# Nanobody variants against a bacterial DUF1330 domain-containing protein

Target sequence: MSAYLVGDITITDAEAYAEYAKLVPSIIEKHAGRYLVRGGNAEIREGDWEPDRMVVLEFPSKQAAIDFLEDPAYAPVAAIRHANAETRLVLVEGYE

Starting nanobody: QVQLQESGGGLVQPGGSLRLSCAASGFTFSSYFMRWVRQAPEKGLEWVSTISKFGSKTYYKDSVKGRFTVSRDNAKNTLYLQMNSLKPEDAAQYYCARVDLRSGSLSYRGQGTQVTVSS

All structures and binding effects here are computed, not measured.

## Round 1: Phe33→Tyr

Problem: Does Phe33→Tyr, in the binder's CDR1 loop, weaken the interaction?

Solution: Yes, predicted binding falls sharply. Phe33 rests against target Thr10, Glu50, Pro51 and Asp52. With tyrosine, the binder cannot be placed reliably, so the cause is unclear.

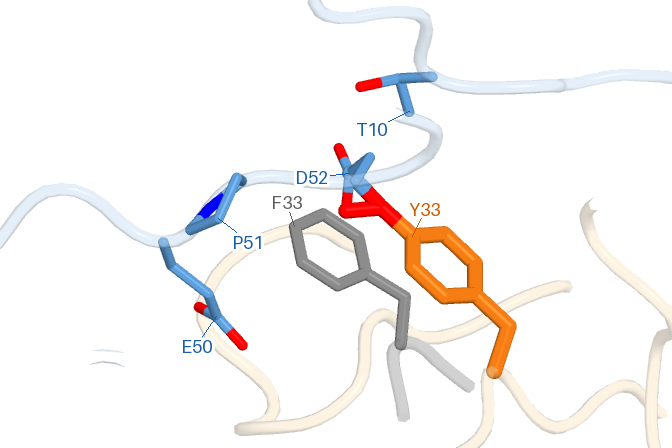
Phe33→Tyr is shown with the old side chain gray, the new one orange, and target Thr10, Glu50, Pro51 and Asp52 blue. These views use one predicted model apiece and draw its polar contacts as dashes; some don't hold up in repeat predictions, and the text doesn't count them.

## Round 2: Ser52→Met

Problem: Would Ser52→Met, in CDR2, improve our hit?

Solution: No, it is a major predicted setback. Ser52 hydrogen-bonds to target Glu50, whereas the variant yields no trustworthy complex. Methionine lacks the hydroxyl and may be too bulky.

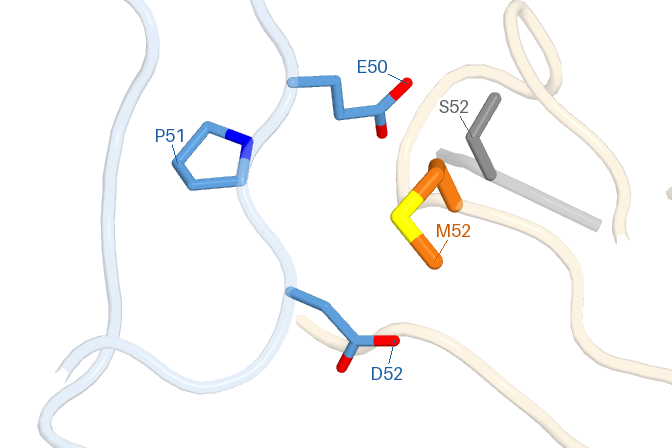
Ser52→Met is shown beside target Glu50, Pro51 and Asp52.

## Round 3: Lys53→Pro

Problem: What's the likely effect of Lys53→Pro in CDR2?

Solution: Likely a gain in binding, and the change is kept. Lysine's hydrogen bonds to target Ala42, Glu50 and Pro51 give way to proline packing against Ile44 and Glu50. Binder Tyr32 and Trp47 also gain hydrogen bonds, which may contribute.

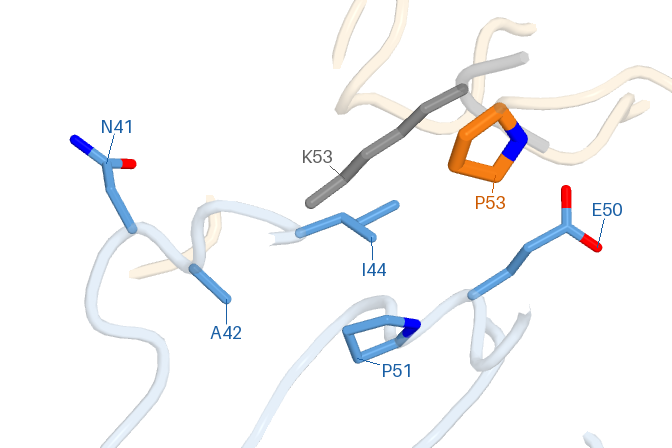
Lys53→Pro appears with target Ala42, Ile44, Glu50 and Pro51.

## Round 4: Phe33→Tyr

Problem: With Pro53 in place, how does Phe33→Tyr change binding?

Solution: It leaves predicted binding about as is. The ring still meets target Thr10, Pro51 and Asp52, and tyrosine adds a hydrogen bond to Glu50's backbone. The earlier penalty apparently depends on the surrounding sequence. Phe33 stays.

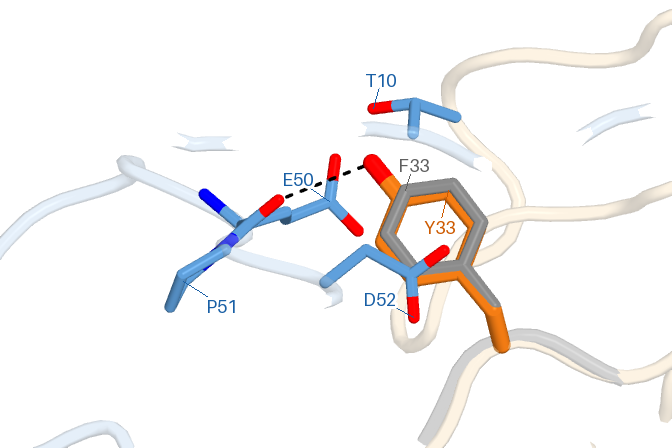
Phe33→Tyr is drawn with target Thr10, Glu50, Pro51 and Asp52.

## Round 5: Ser103→Val

Problem: Does Ser103→Val, in CDR3, weaken the interaction?

Solution: No, the modelled interaction is essentially unaffected. Serine only grazes target Ala21, and valine merely brushes Ala18 and Ala21, probably too lightly to matter. Ser103 stays.

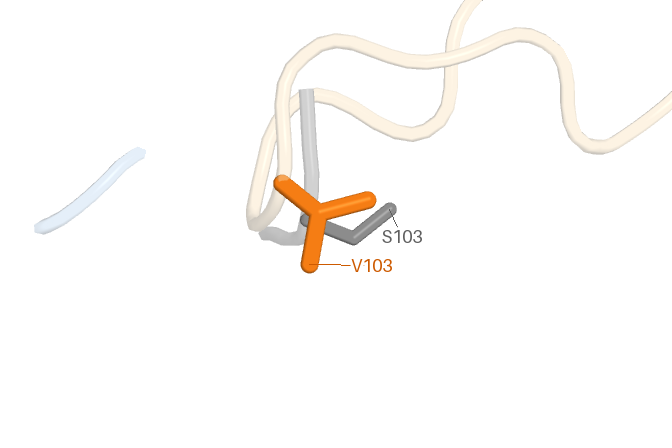
Ser103→Val is shown with no target residue close enough to draw.

## Round 6: Leu101→Phe

Problem: Would Leu101→Phe, in CDR3, improve the best design so far?

Solution: No, it is predicted to be a lateral move. Both residues lie against target Gly39, Asp52 and Arg53. Phenylalanine also reaches Ile11 but loses a backbone hydrogen bond to Arg53, perhaps an even trade. Leu101 stays.

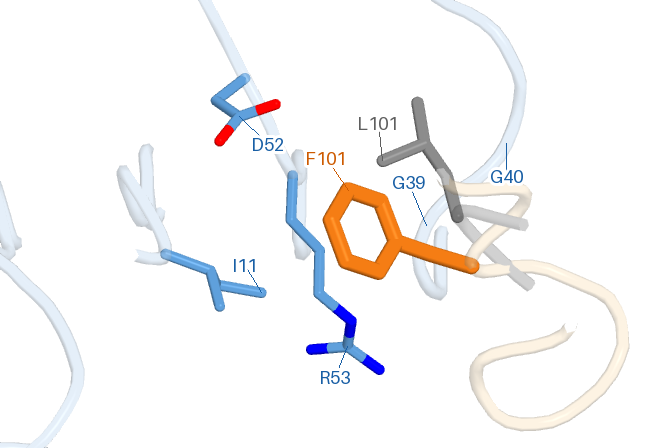
Leu101→Phe appears with target Ile11, Gly39, Asp52 and Arg53.

## Round 7: Gly55→His

Problem: What's the likely effect of Gly55→His in CDR2?

Solution: Likely a loss in binding, so Gly55 stays. Either residue hardly reaches target Glu50, but binder Pro53 and Phe54 lose packing against target Ile44 and Asp48, respectively. Glycine may permit a loop shape that histidine disturbs.

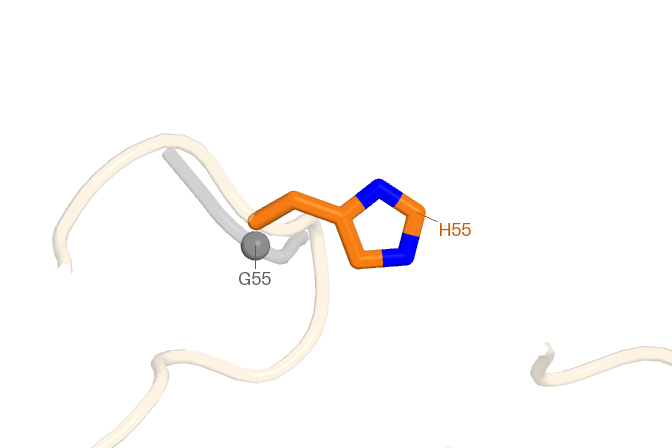
Gly55→His is shown with no target residue within drawing range.

## Round 8: Lys57→Asp

Problem: How does Lys57→Asp, in CDR2, change binding?

Solution: It severely erodes predicted binding, so Lys57 stays. Lysine sits near the similarly charged target Arg88, where an acid might seem preferable. Yet the variant finds no dependable binding position, and the contacts do not explain why.

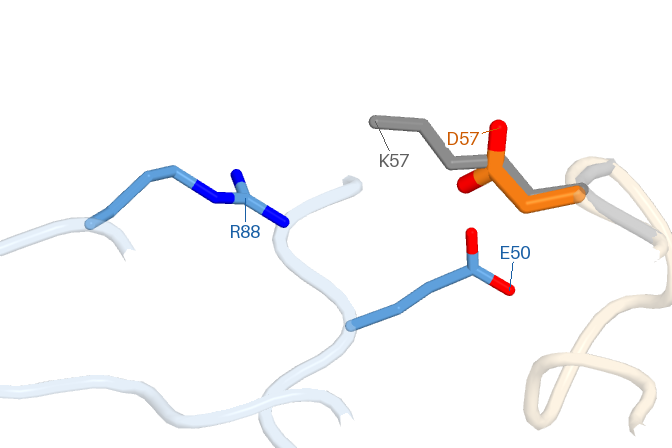
Lys57→Asp is overlaid on the earlier design's pose, beside target Glu50 and Arg88.

## Round 9: Ser31→Asp

Problem: Does Ser31→Asp, in CDR1, weaken the interaction?

Solution: No, predicted binding holds about level. Both residues skim target Ala42, Glu43 and Ile44. Binder Tyr59 loses its hydrogen bond to target Glu86 at no evident cost. Ser31 is retained.

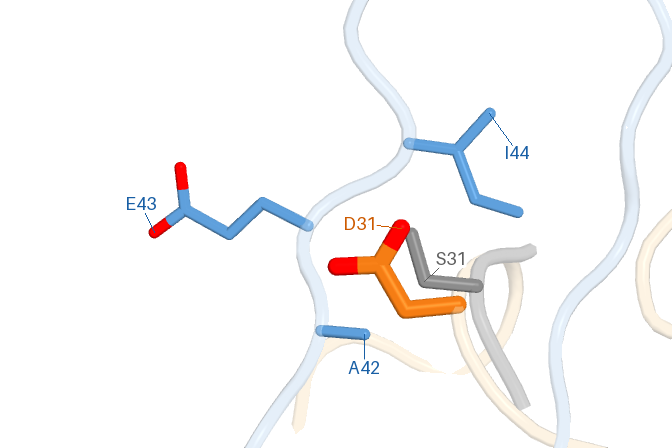
Ser31→Asp is shown beside target Ala42, Glu43 and Ile44.

## Round 10: Ser31→Asn

Problem: Would switching to the Ser31→Asn variant improve our hit?

Solution: Yes, it is a predicted improvement and carries forward. Serine skims target Ala42, Glu43 and Ile44, and asparagine only the latter two. These faint contacts do not explain the gain.

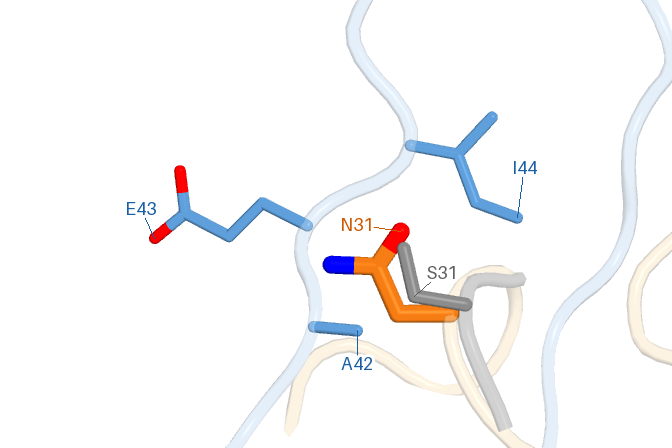
Ser31→Asn is shown beside target Ala42, Glu43 and Ile44.

## Round 11: Phe33→Tyr

Problem: What's the likely effect of Phe33→Tyr now that the binder carries Asn31?

Solution: Likely no real change. Tyrosine again preserves the ring's packing and hydrogen-bonds to the backbone of target Glu50. That bond may only repay the cost of taking a hydroxyl out of water. Phe33 stays.

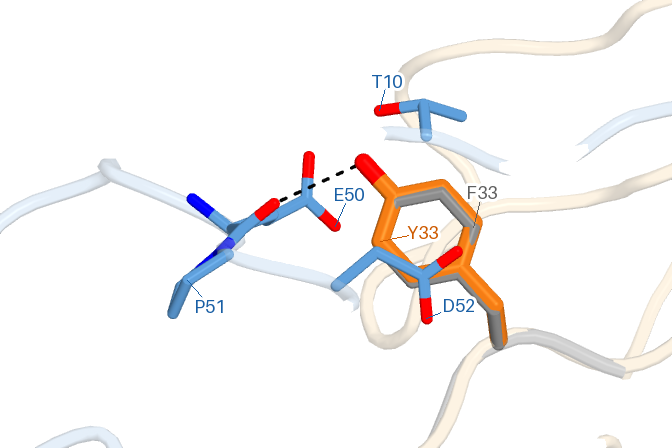
Phe33→Tyr appears with target Thr10, Glu50, Pro51 and Asp52.

## Round 12: Gly104→Leu

Problem: How does Gly104→Leu, in CDR3, change binding?

Solution: It boosts predicted binding and joins the best design so far. Glycine makes only glancing contact, while leucine settles against the target's helical Tyr17 and Ala18 and its strand residue Arg53. Covering this surface with a nonpolar side chain plausibly outweighs a lost backbone hydrogen bond from binder Arg102 to target Arg53.

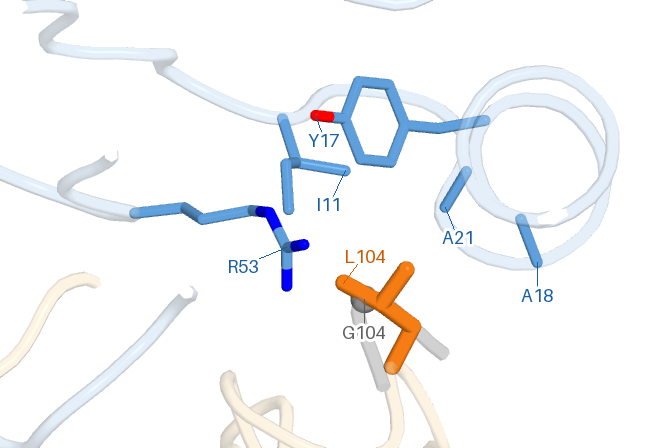
Gly104→Leu is drawn with target Tyr17, Ala18 and Arg53.

## Round 13: Pro53→Lys

Problem: Does the reversal Pro53→Lys weaken the interaction?

Solution: No, the computed interaction is much the same. Lysine gives up packing against target Ile44 but regains hydrogen bonds to Ala42, Glu50 and Pro51, while binder Asn31 loses its own. Pro53 stays, though its advantage seems to depend on context.

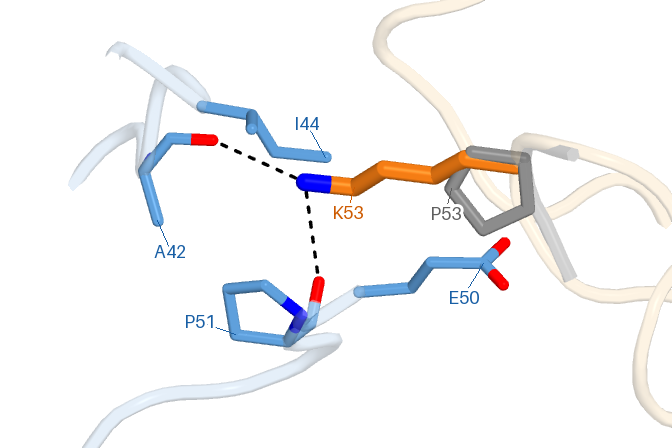
Pro53→Lys appears with target Ala42, Ile44, Glu50 and Pro51.

## Round 14: Leu101→Lys

Problem: Would Leu101→Lys improve the best design so far?

Solution: No, it is a predicted setback and is dropped. Lysine keeps the backbone hydrogen bond to target Arg53 but loses leucine's packing against it, possibly because the positive charges repel.

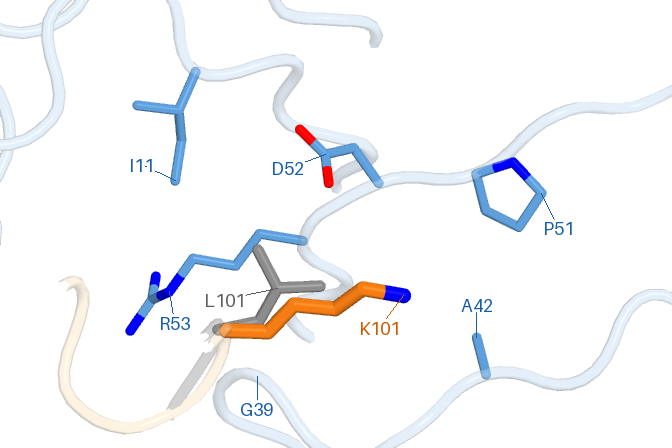
Leu101→Lys is shown beside target Gly39, Asp52 and Arg53.

## Round 15: Tyr59→His

Problem: What's the likely effect of Tyr59→His in CDR2?

Solution: Likely little difference. Tyrosine lies against target Thr10, Thr12 and Glu86 and hydrogen-bonds to Glu86. The smaller histidine keeps that bond and the Thr12 contact, which apparently suffices. Tyr59 stays.

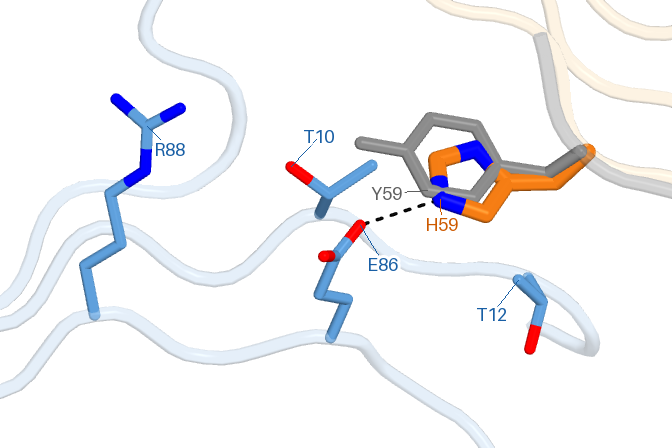
Tyr59→His appears with target Thr10, Thr12, Glu86 and Arg88.

## Round 16: Leu101→Arg

Problem: How does Leu101→Arg change binding?

Solution: It erodes predicted binding, so Leu101 stays. Arginine adds a salt bridge to target Asp52 and hydrogen bonds to the Ala42 and Asp52 backbones. Like lysine, however, it loses packing against target Arg53. Leucine and phenylalanine both make that contact, suggesting it matters more than the added bonds.

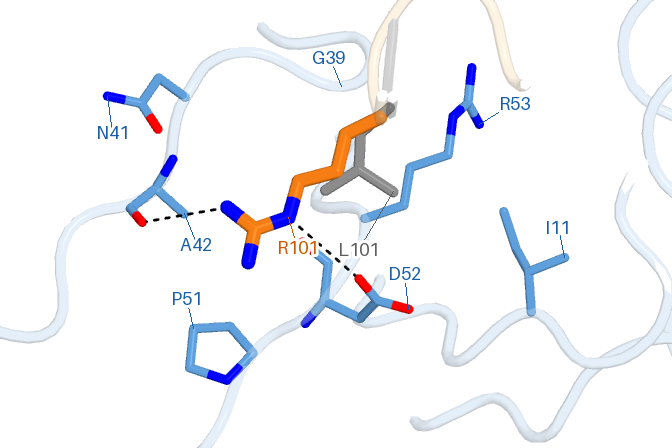
Leu101→Arg is drawn with target Gly39, Ala42, Asp52 and Arg53.

## Round 17: Tyr59→Leu

Problem: Does Tyr59→Leu weaken the interaction?

Solution: No, predicted binding is essentially unaffected. Leucine still meets target Thr10 and Glu86 but loses the Thr12 contact and the Glu86 hydrogen bond. New bonds from binder Thr50 and Lys57 may compensate. Tyr59 stays.

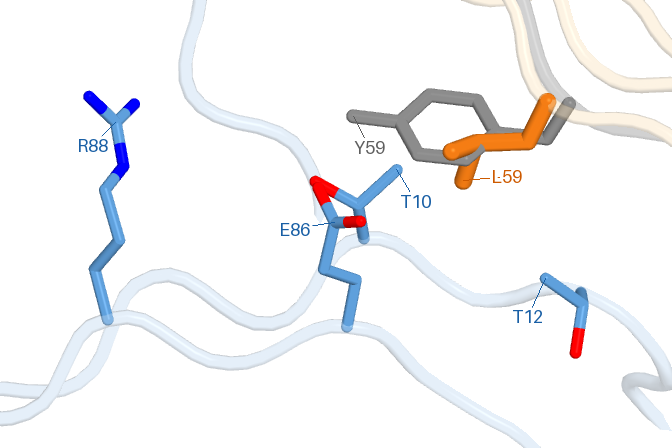
Tyr59→Leu is shown beside target Thr10, Thr12, Glu86 and Arg88.

## Round 18: Leu104→Ile

Problem: Would switching to the Leu104→Ile variant improve our hit?

Solution: No, the prediction is a sideways step. Isoleucine covers target Tyr17, Ala18 and Arg53 as leucine does, and picks up target Ala14 as binder Val99 loses it. Leu104 stays.

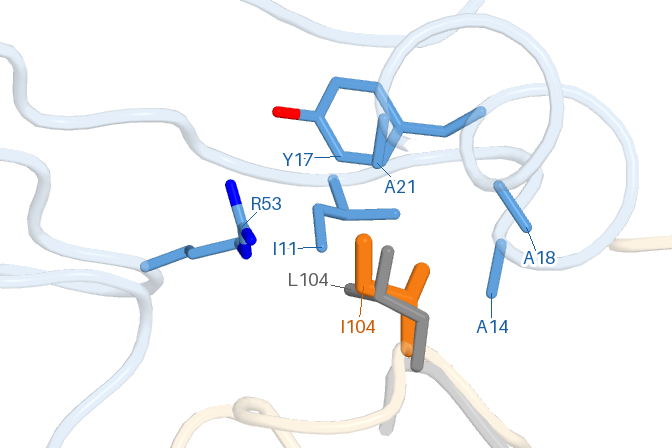
Leu104→Ile appears with target Ala14, Tyr17, Ala18 and Arg53.

## The design with Ser31→Asn, Lys53→Pro and Gly104→Leu

The best design overall carries these three changes and is predicted to bind far better than the start, with a confidently modelled interface.

Final sequence: QVQLQESGGGLVQPGGSLRLSCAASGFTFSNYFMRWVRQAPEKGLEWVSTISPFGSKTYYKDSVKGRFTVSRDNAKNTLYLQMNSLKPEDAAQYYCARVDLRSLSLSYRGQGTQVTVSS

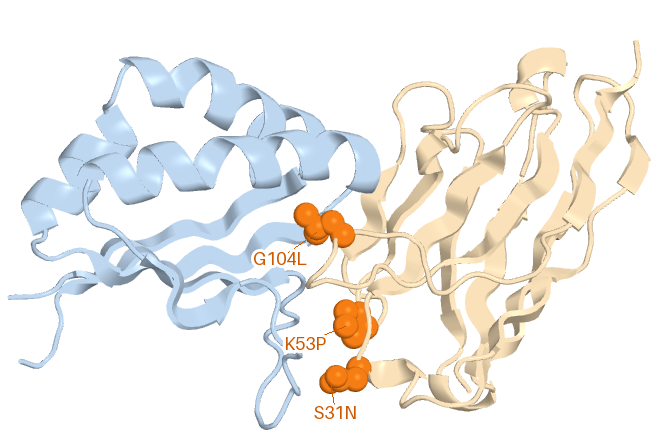
The final complex shows the target in pale blue and the binder in pale orange, with binder Asn31, Pro53 and Leu104 as orange spheres.

## What this target wants

The predictions favor a binder that surrounds target Glu50 through Arg53. Binder Phe33 and Phe54 supply aromatic packing, Ser52 and Ser56 hydrogen-bond to target Glu50, and binder Arg35 forms a salt bridge with target Asp52. The binder's framework Trp47 holds target Thr12 and Asp13.

In CDR3, they favor nonpolar side chains against target Arg53: leucine or phenylalanine at 101, and leucine or isoleucine at 104. Asparagine is preferred at binder position 31, where it hydrogen-bonds to the backbones of target Ala42 and Ile44 in the final model. Proline at 53 helps initially, though lysine later matches it, and position 59 accepts tyrosine, histidine or leucine.

The predictions disfavor positive charge at 101, methionine at 52, histidine at 55 and aspartate at 57. Tyrosine at 33 is at best neutral.